# Questions and Answers on an Antibody Against a DUF1801 Domain Protein

## The surface and the starting antibody

The antibody covers a helical, mixed-charge face of its target, a DUF1801 domain-containing protein from Bacteroidota, together with a neighboring proline-rich loop. All structures and binding changes here come from computation; none has been confirmed by experiment.

Target sequence: MDKFKNTNDYLKTLDESKKEIIVRIIDTIQKTVPEAALGIAYNMPAFKYRKKPMMYFAAFTSHIGVYALPSSNTEFAQKLNAYKTGKGSIQLPLNQPIPYALIVDIARFRKEEIDALLDH

Starting antibody, heavy chain (HC) and light chain (LC): VH: EVQLVESGGGLVQPGGSLRLSCAASGFTLSYYYIHWVRQAPGKGLEWVASIRDKYGVTSYADSVKGRFTISADTSKNTAYLQMNSLRAEDTAVYYCARESWRFSGDNYDSGLDYWGQGTLVTVSS VL: DIQMTQSPSSLSASVGDRVTITCRASQSIYSYLAWYQQKPGSAPSLLIYSASTLQSGVPSRFSGSRSGTDFTLTISSLQPEDFATYYCQQILYTYPGTFGQGTKVEIK

Computed backbone of the complex, before any changes:
């Protein structure tokens, strides 16, 4: 079902600038949530935390797609106003700097949501 | 302690080849971006190439693309710069440097936090 | 491509002076800018991450700030060991990172 066995196989399909961006996103999320595990889901890089899906992301022609966004934080939702969004998703344009601080926020809030779900 | 030590510089004729080494200690090289940055005599800093070895990601400045190849050997914790078809304008001190990042509140900090001493490459007939 | 325009190219100053160096990005780079110091005969060393965060061990007389696409390195009271060349670098927006042309700070 998945085309890719691991993240490195996914990276091989990207041009150099997109490879750089995806690797930096991986590093950002991993440093933010050291306990999260990197893998592949839905043919894209994905982190799981405590065995739950935490974040997915992929490079497209003109943007990075980020999925499984936090849903319970109203102040965080205001930070998304500058971007195209969908249900639980956001598009980060490649013609602008990647907002790594926003990616940190997503990872932190998703970790908190998963902790709240599982610690009940 | 973090250290980077370059070696392999020297005098070479135009069209020649040279391989530079960057031996890392105090950290696992493949977990970081490693950069080569050069400085021609009396000039500023110019980025040359980078590698994120764990993910097999390399990048090159346009001025060296097709002539230079960056690589790493994880077993030796060492990065390399293979320089082919050398030109006079490649004459420079070549530094290797580690890129590190961290978060501090809302800040995402990235920079070249450790540099080697540099190795001189002179391309002259 | 992002251009980093650094000014002045050189300046002369006395010990104790306040020194200001500017770097302008050709477009928004958020705070993705580092500052480096290079003394003659030595490798560069990192002074400032993320426009304003001091690297460990850097004296508090150094500070960085950002206003839009304008970035400033300030030395509040110049010391003898601060005579050096200073470089800005944008690092996270595009790869490769782009260095400014440098600012040489010389003793008056």
């Amino acid at each position: 079902m998945d085309k890719f066995k691991n993240t490195n196989d996914y990276l091989k399909t990207l041009d150099e600038s997109k490879k750089e961006i995806i690797v930096r996103i991986i590093d950002t999320i991993q440093k933010t949530v050291p306990e999260a595990a990197l893998g592949i889901a839905y043919n894209m890089p994905a982190f799981k935390y405590r065995k739950k899906p935490m974040m997915y992301f992929a490079a497209f022609t003109s943007h990075i797609g980020v999925y499984a966004l936090p849903s319970s934080n109203t102040e965080f939702a205001q930070k998304l106003n500058a971007y195209k969004t969908g249900k639980g998703s956001i598009q980060l344009p490649l013609n602008q700097p990647i907002p790594y601080a926003l990616i940190v926020d997503i990872a932190r809030f998703r970790k908190e949501e998963i902790d709240a779900l599982l610690d009940h | 302690e973090v250290q980077l030590v370059e070696s392999g510089g020297g005098l070479v004729q135009p069209g020649g080849s040279l391989r530079l080494s960057c031996a890392a200690s105090g950290f696992t090289l493949s977990y970081y971006y490693i950069h080569w940055v050069r400085q021609a005599p009396g000039k500023g800093l110019e980025w040359v190439a980078s590698i994120r070895d764990k993910y097999g990601v390399t990048s090159y400045a346009d001025s060296v693309k097709g002539r230079f190849t960056i690589s790493a050997d994880t077993s030796k914790n060492t990065a390399y710069l293979q320089m082919n078809s050398l030109r006079a304008e490649d004459t420079a001190v070549y530094y290797c440097a580690r890129e590190s990042w961290r978060f501090s509140g809302d800040n995402y900090d990235s920079g070249l936090d450790y540099w080697g001493q540099g190795t001189l490459v002179t391309v002259s007939s | 491509d992002i251009q980093m325009t650094q000014s002045p190219s050189s300046l002369s100053a006395s010990v104790g002076d306040r020194v200001t160096i500017t770097c302008r990005a050709s477009q928004s780079i958020y705070s993705y800018l580092a500052w480096y110091q290079q003394k003659p005969g030595s490798a560069p060393s990192l002074l400032i991450y993320s426009a304003s965060t001091l690297q460990s061990g850097v004296p508090s007389r150094f500070s960085g700030s950002r206003s839009g696409t304008d970035f400033t390195l300030t030395i509040s009271s110049l010391q003898p060991e601060d005579f050096a060349t200073y470089y800005c670098q944008q690092i996270l927006y595009t790869y490769p990172g782009t260095f400014g042309q440098g600012t040489k700070v010389e003793i008056k």

Residues are numbered sequentially along each chain, not by an antibody scheme.

What does the target offer? Its helices present acidic E16, E20 and D27 beside basic K19, R24 and K31, with greasy patches at L11, V23 and V104. The loop from L94 to P99 leads into Y100.

How does the starting antibody meet it? In the model, HC covers most of the helical face. HC Y33 packs on target E20, V23 and R24, HC R52 forms a salt bridge with target D27, and HC W101 packs on target D27 and K31. LC Y30, Y32 and Y93 meet the loop, while LC L92 and Y95 reach target R24.

In each question below, the parent sequence is the best design so far.

## 1. LC Y95P

Describe the predicted binding consequence of the LC Y95P mutant.

Result: Decline, and a large one; the parent sequence stays. LC Y95, in CDR-L3, packs on target E20 and R24 and hydrogen-bonds to R24. P95 keeps no steady contact with the target. Nearby, HC Y33 loses its hydrogen bond to target E20, and LC Y30 and Y32 lose contacts with target P97. A likely reason is that proline offers neither an aromatic ring nor a hydroxyl to replace what tyrosine provides.

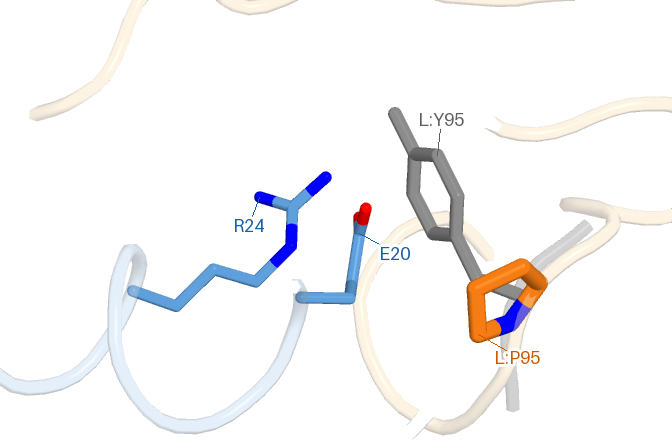
Close-up of LC Y95P, with the old side chain in gray, the new one in orange and target residues E20 and R24 in blue. Throughout, dashed lines are the polar contacts of just the one model drawn; a bond that most other predictions lack is treated as absent in the text.

## 2. HC Y33Q, LC L92V and LC Y93L

What is the expected binding outcome of combining HC Y33Q, LC L92V and LC Y93L?

Result: Probably diminished binding, by a clear margin, so the parent sequence stays. HC Y33, in CDR-H1, packs on target E20, V23 and R24; Q33 holds no steady contact. In CDR-L3, L92 gives up target R24 and Y100, and Y93 gives up its hydrogen bond to the backbone of target N95. Both replacements only graze target K31. The antibody also settles in a different pose. Losing two aromatic rings may contribute, but the three substitutions cannot be separated.

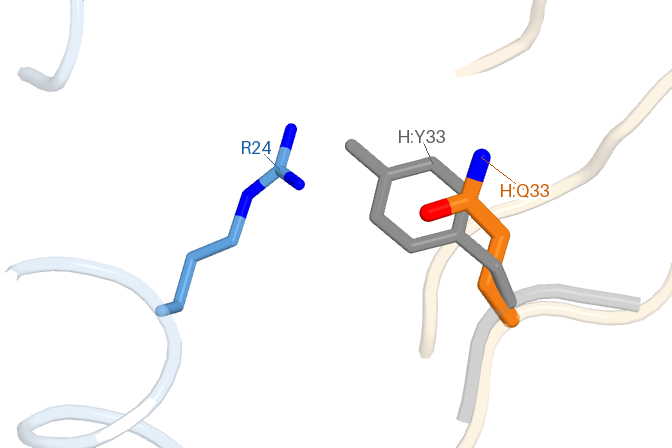
Close-up of HC Y33Q, with the old binder laid onto the new pose and target residue R24 drawn.

## 3. HC R52T

How is HC R52T predicted to change affinity for the target?

Result: It probably lowers it, by a large amount, and the parent sequence stays. R52, in CDR-H2, forms a salt bridge with target D27 and packs on V23. T52 instead packs on and hydrogen-bonds to target R24, in a shifted pose. The likely reason is charge: threonine is neutral and cannot pair with the acidic D27 as arginine does.

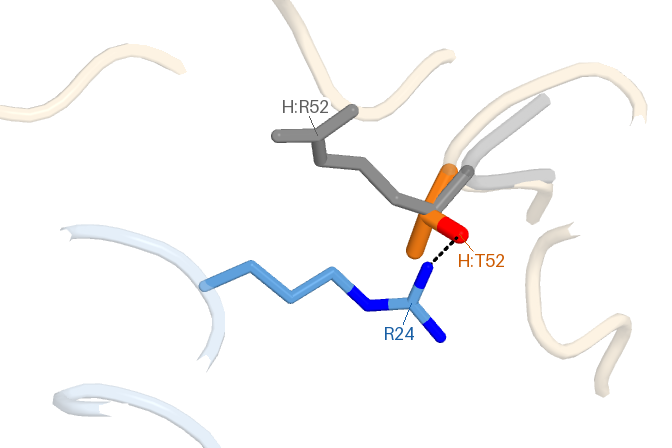
Close-up of HC R52T, with the old binder laid onto the new pose and target residue R24 drawn.

## 4. HC V57Y, HC Y108V and LC L92I

True or false: combining HC V57Y, HC Y108V and LC L92I is predicted to strengthen binding to the target.

Result: False; binding is predicted to get much weaker, and the parent sequence stays. Beforehand, HC V57 in CDR-H2 packs on target K19 and E20, HC Y108 in CDR-H3 on T28 and Y100, and LC L92 on R24 and Y100. The mutant's placement is too uncertain for new contacts to be read. Y108V does remove an aromatic ring from beside target Y100, but the trial cannot say which substitution matters most.

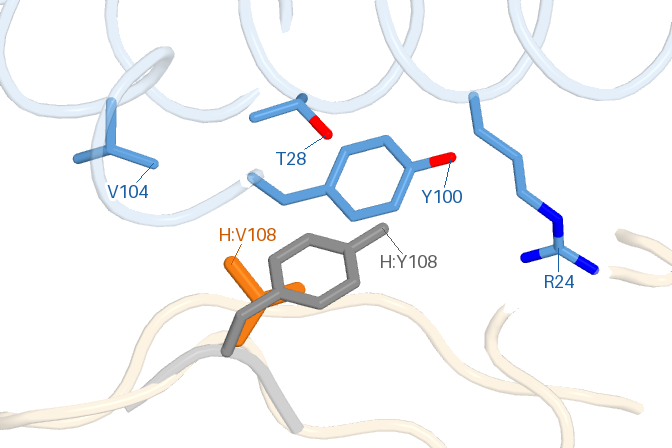
Close-up of HC Y108V, laid onto the earlier design's pose, with target residues R24, T28, Y100 and V104 drawn.

## 5. LC S28M

Describe the predicted binding consequence of the LC S28M mutant.

Result: Decline, again a large one, so the parent sequence stays. S28, in CDR-L1, sits at the edge of the interface and makes only a faint contact with target P97. The model of the mutant is not reliable enough to show where M28 goes. The contacts therefore do not explain the size of the loss.

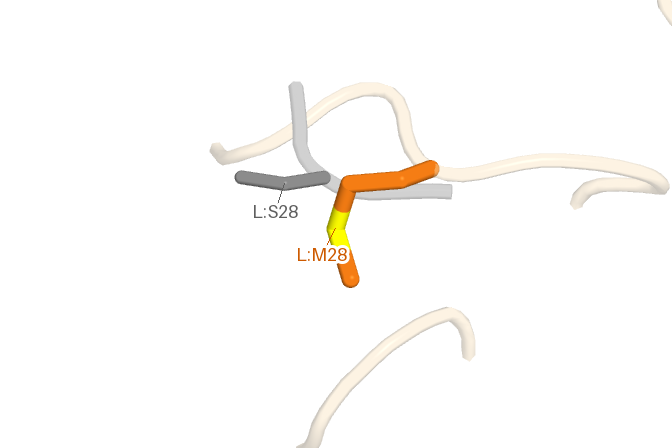
Close-up of LC S28M, with no target residue close enough to be drawn.

## 6. LC Y95F

What is the expected binding outcome of LC Y95F?

Result: Probably improved binding, by a clear margin; F95 is carried forward in a new parent sequence. The substitution removes only the tyrosine's hydroxyl. The hydrogen bond to target R24 disappears, while packing on target E20 and R24 remains. Elsewhere, HC Y108 gains a hydrogen bond to target T28. The inference is that the ring matters more than the hydroxyl at this position.

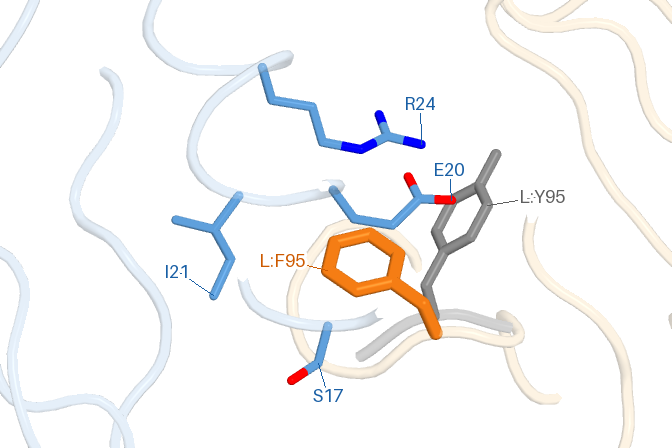
Close-up of LC Y95F, with target residues S17, E20, I21 and R24 drawn.

## 7. LC L92Y

How is LC L92Y predicted to change affinity for the target?

Result: It probably lowers it, by a large amount, and the parent sequence, with F95, stays. L92, in CDR-L3, packs on target R24 and Y100. No trustworthy placement emerges for Y92, so its contacts are unknown. Tyrosine is bulkier than leucine and may not fit the same space, though the model cannot confirm this.

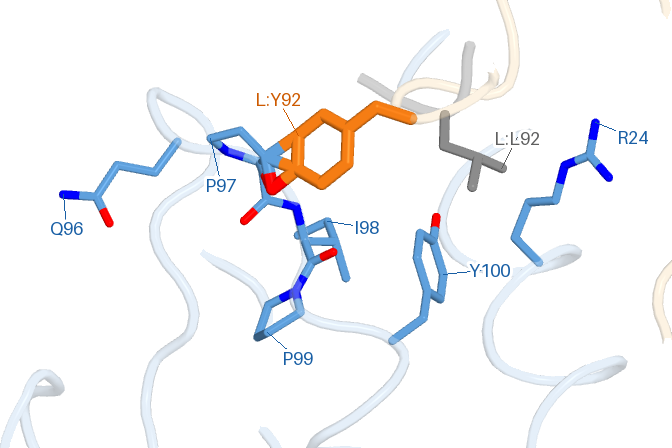
Close-up of LC L92Y, with target residues R24, Q96, P97, I98, P99 and Y100 drawn.

## 8. HC Y33F, HC K54Q and LC I91Y

True or false: combining HC Y33F, HC K54Q and LC I91Y is predicted to strengthen binding to the target.

Result: True; binding is predicted to improve clearly, and all three substitutions join F95 in the new parent sequence. F33 keeps its packing on target E20 and V23 but loses the hydrogen bond to E20. At position 54, in CDR-H2, lysine only grazes target N8, whereas Q54 makes a hydrogen bond to it through its own backbone. LC residue 91 has no steady target contact before or after. HC W101 now also packs on target R24 and Y100 and hydrogen-bonds to T28, while HC V57 and S59 lose contacts with E20. The gain belongs to the set, since no substitution is tested alone.

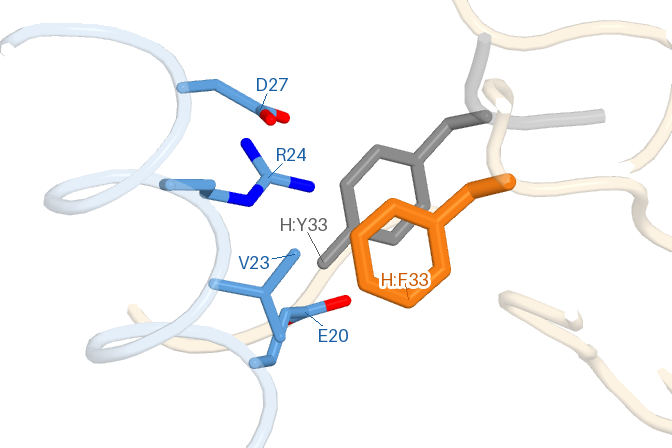
Close-up of HC Y33F, with target residues E20, V23, R24 and D27 drawn.

## 9. HC D113A, LC L92Y and LC Y93M

Describe the predicted binding consequence of combining HC D113A, LC L92Y and LC Y93M.

Result: Decline, a clear one, and the parent sequence stays. HC D113 has no steady target contact, and neither does A113. LC L92 only grazes target P97 in this parent; Y92 packs on it. LC Y93 loses its hydrogen bond to the backbone of target N95, and M93 packs on N95 and Q96 instead. HC W101 also loses its hydrogen bond to target T28. Methionine's side chain cannot replace tyrosine's hydrogen bond, which may be part of the cost.

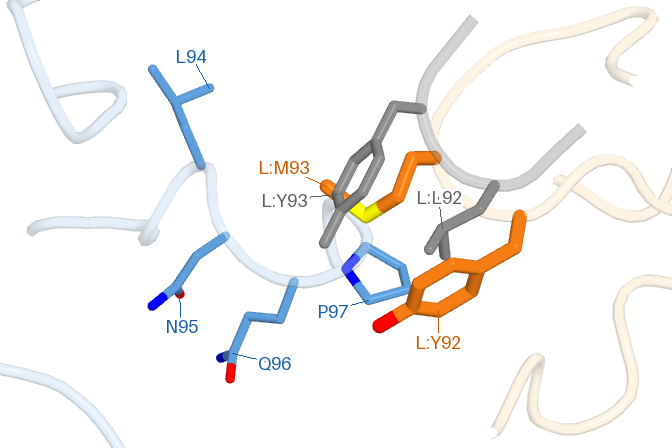
Close-up of LC Y93M and LC L92Y, with target residues L94, N95, Q96 and P97 drawn.

## 10. HC W101F, LC Y93M and LC G97W

What is the expected binding outcome of combining HC W101F, LC Y93M and LC G97W?

Result: Probably diminished binding, by a large amount, so the parent sequence stays. HC F101, in CDR-H3, keeps its backbone hydrogen bond to target K31 but loses the side-chain one to T28 and the packing on Y100. LC M93 leaves target N95 for R24 and Y100. LC G97 has no steady contact, and W97 adds only a slight touch on R24. LC F95 also loses its backbone hydrogen bond to target E20. The losses fit the outcome, but cannot be assigned to one substitution.

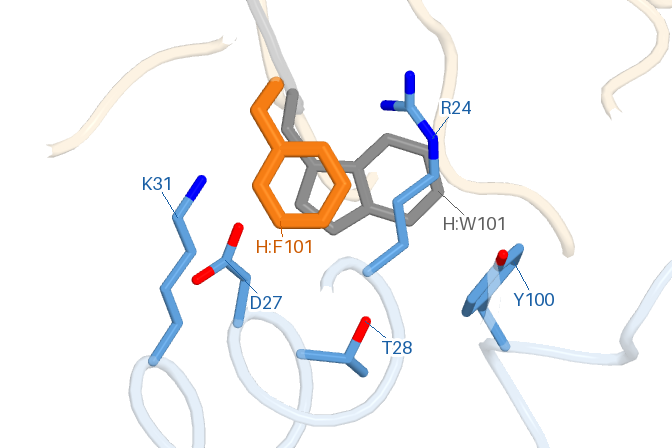
Close-up of HC W101F, with target residues R24, D27, T28, K31 and Y100 drawn.

## 11. HC F33L, HC Y108T and LC F95K

How is combining HC F33L, HC Y108T and LC F95K predicted to change affinity for the target?

Result: It probably lowers it, by a large amount, and the parent sequence stays. In that parent, HC F33 packs on target E20 and V23, HC Y108 packs on T28, K31, Y100 and V104, and LC F95 makes a backbone hydrogen bond to E20. The mutant's pose is too uncertain to compare. All three substitutions remove an aromatic ring, a plausible shared cause, but their effects stay entangled.

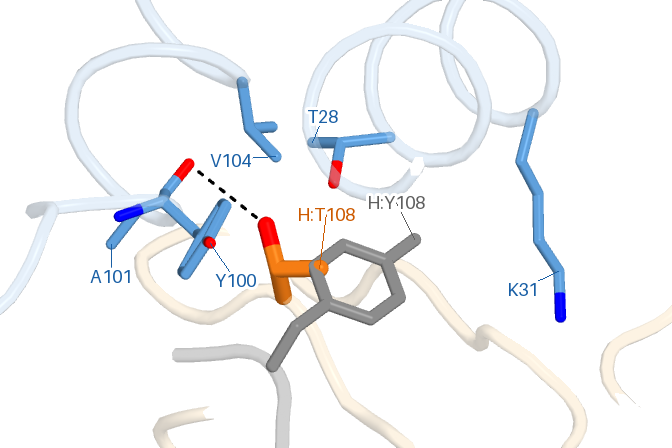
Close-up of HC Y108T, with target residues T28, K31, Y100, A101 and V104 drawn.

## 12. LC F95P

True or false: LC F95P is predicted to strengthen binding to the target.

Result: False; binding is predicted to get much weaker, and the parent sequence stays. F95 makes a backbone hydrogen bond to target E20. P95 still packs on E20 but loses that bond. HC S59 gains a hydrogen bond to E20 and HC F103 gains packing on target T28, yet neither offsets the predicted loss. Proline's rigid ring restricts the backbone, which may be why it suits this position poorly.

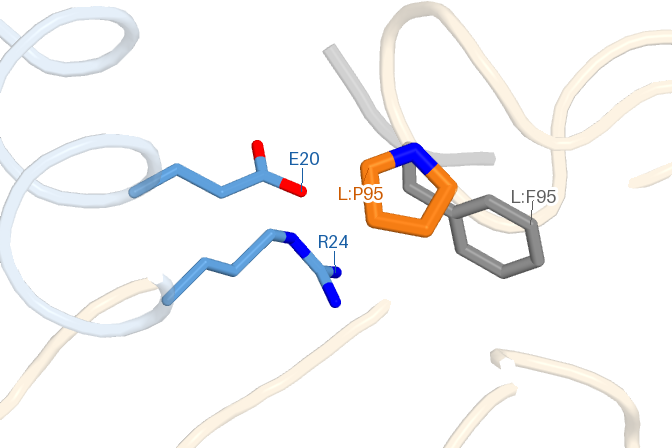
Close-up of LC F95P, with target residues E20 and R24 drawn.

## 13. HC W101F

Describe the predicted binding consequence of the HC W101F mutant.

Result: Decline, a clear one, so the parent sequence stays. F101 still packs on target R24 and Y100, adds D27 and T28, and keeps the backbone hydrogen bond to K31. It loses the side-chain hydrogen bond to T28. Phenylalanine has no polar group with which to make that bond, a likely part of the cost. HC Y55 also loses its packing on target I26, and LC F95 its backbone hydrogen bond to E20.

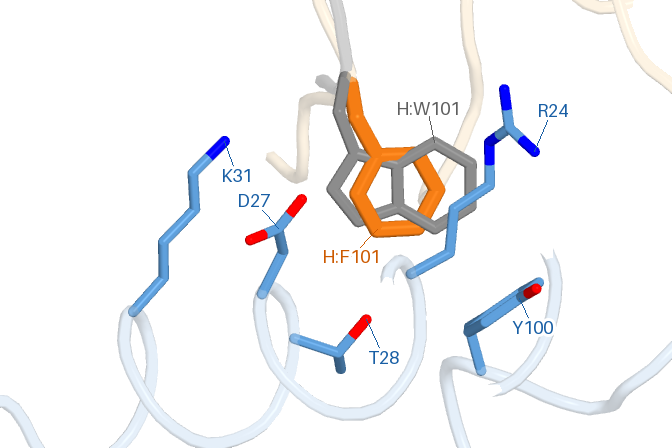
Close-up of HC W101F, with target residues R24, D27, T28, K31 and Y100 drawn.

## 14. HC Q54R, HC Y55N and HC S59A

What is the expected binding outcome of combining HC Q54R, HC Y55N and HC S59A?

Result: Probably diminished binding, by a large amount, and the parent sequence stays. All three positions lie in CDR-H2. Q54 makes a backbone hydrogen bond to target N8, Y55 packs on L11, V23, I26 and L38, and S59 packs on E16. The mutant's pose is not dependable, so the new contacts are unknown. Replacing Y55 with small, polar asparagine removes a ring from a greasy patch, a plausible but unisolated cause.

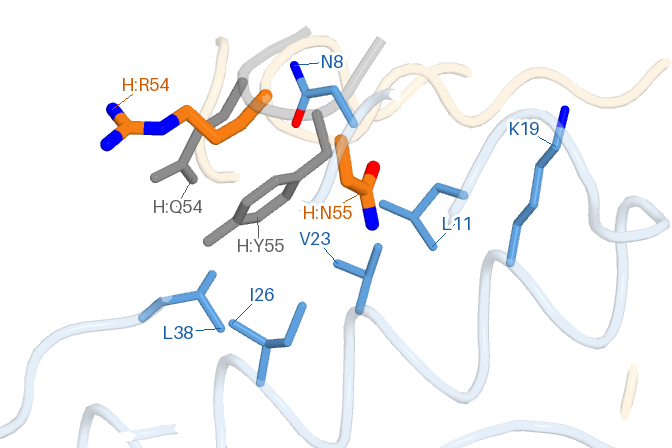
Close-up of HC Y55N and HC Q54R, laid onto the earlier design's pose, with target residues N8, L11, K19, V23, I26 and L38 drawn.

## The final design

Which design finishes best? It is the mutant from question 8, carrying HC Y33F, HC K54Q, LC I91Y and LC Y95F. Its binding is predicted to be far better than the starting antibody's, and its modelled interface is confident.

Final antibody, heavy and light chains: VH: EVQLVESGGGLVQPGGSLRLSCAASGFTLSYYFIHWVRQAPGKGLEWVASIRDQYGVTSYADSVKGRFTISADTSKNTAYLQMNSLRAEDTAVYYCARESWRFSGDNYDSGLDYWGQGTLVTVSS VL: DIQMTQSPSSLSASVGDRVTITCRASQSIYSYLAWYQQKPGSAPSLLIYSASTLQSGVPSRFSGSRSGTDFTLTISSLQPEDFATYYCQQYLYTFPGTFGQGTKVEIK

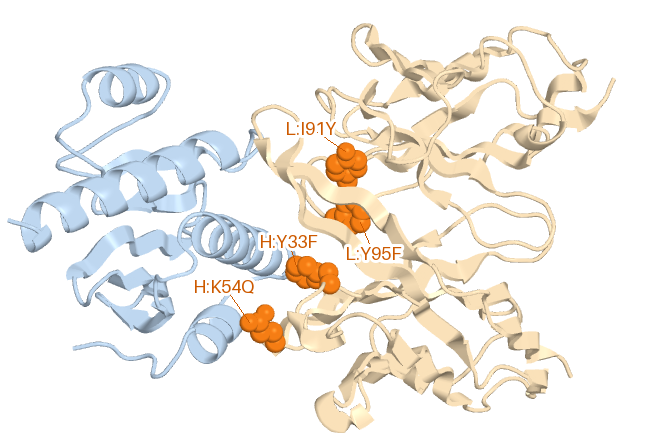
The whole final complex, with the target in pale blue, the binder in pale orange and the side chains that differ from the start as orange spheres.

## What does this target want from a binder?

The predictions favor aromatic side chains at HC 33 and LC 95. Phenylalanine appears in improved designs at both, although at HC 33 it arrives with other substitutions. Proline at LC 95 is best avoided, as it loses ground in both parents.

They also favor arginine at HC 52, where its positive charge meets target D27, and tryptophan at HC 101, which combines packing with a hydrogen bond to target T28. Each loses predicted binding when replaced alone.

LC 92 favors leucine: tyrosine fails alone, and valine, isoleucine and tyrosine all appear in weaker combinations. Keeping tyrosine at HC 55, HC 108 and LC 93 looks prudent, since every replacement tried there sits in a losing set, but none is isolated. Glutamine at HC 54 has similar, shared support.

Finally, a residue with little contact is not automatically free to change. LC S28M carries a large predicted loss that the visible contacts cannot explain.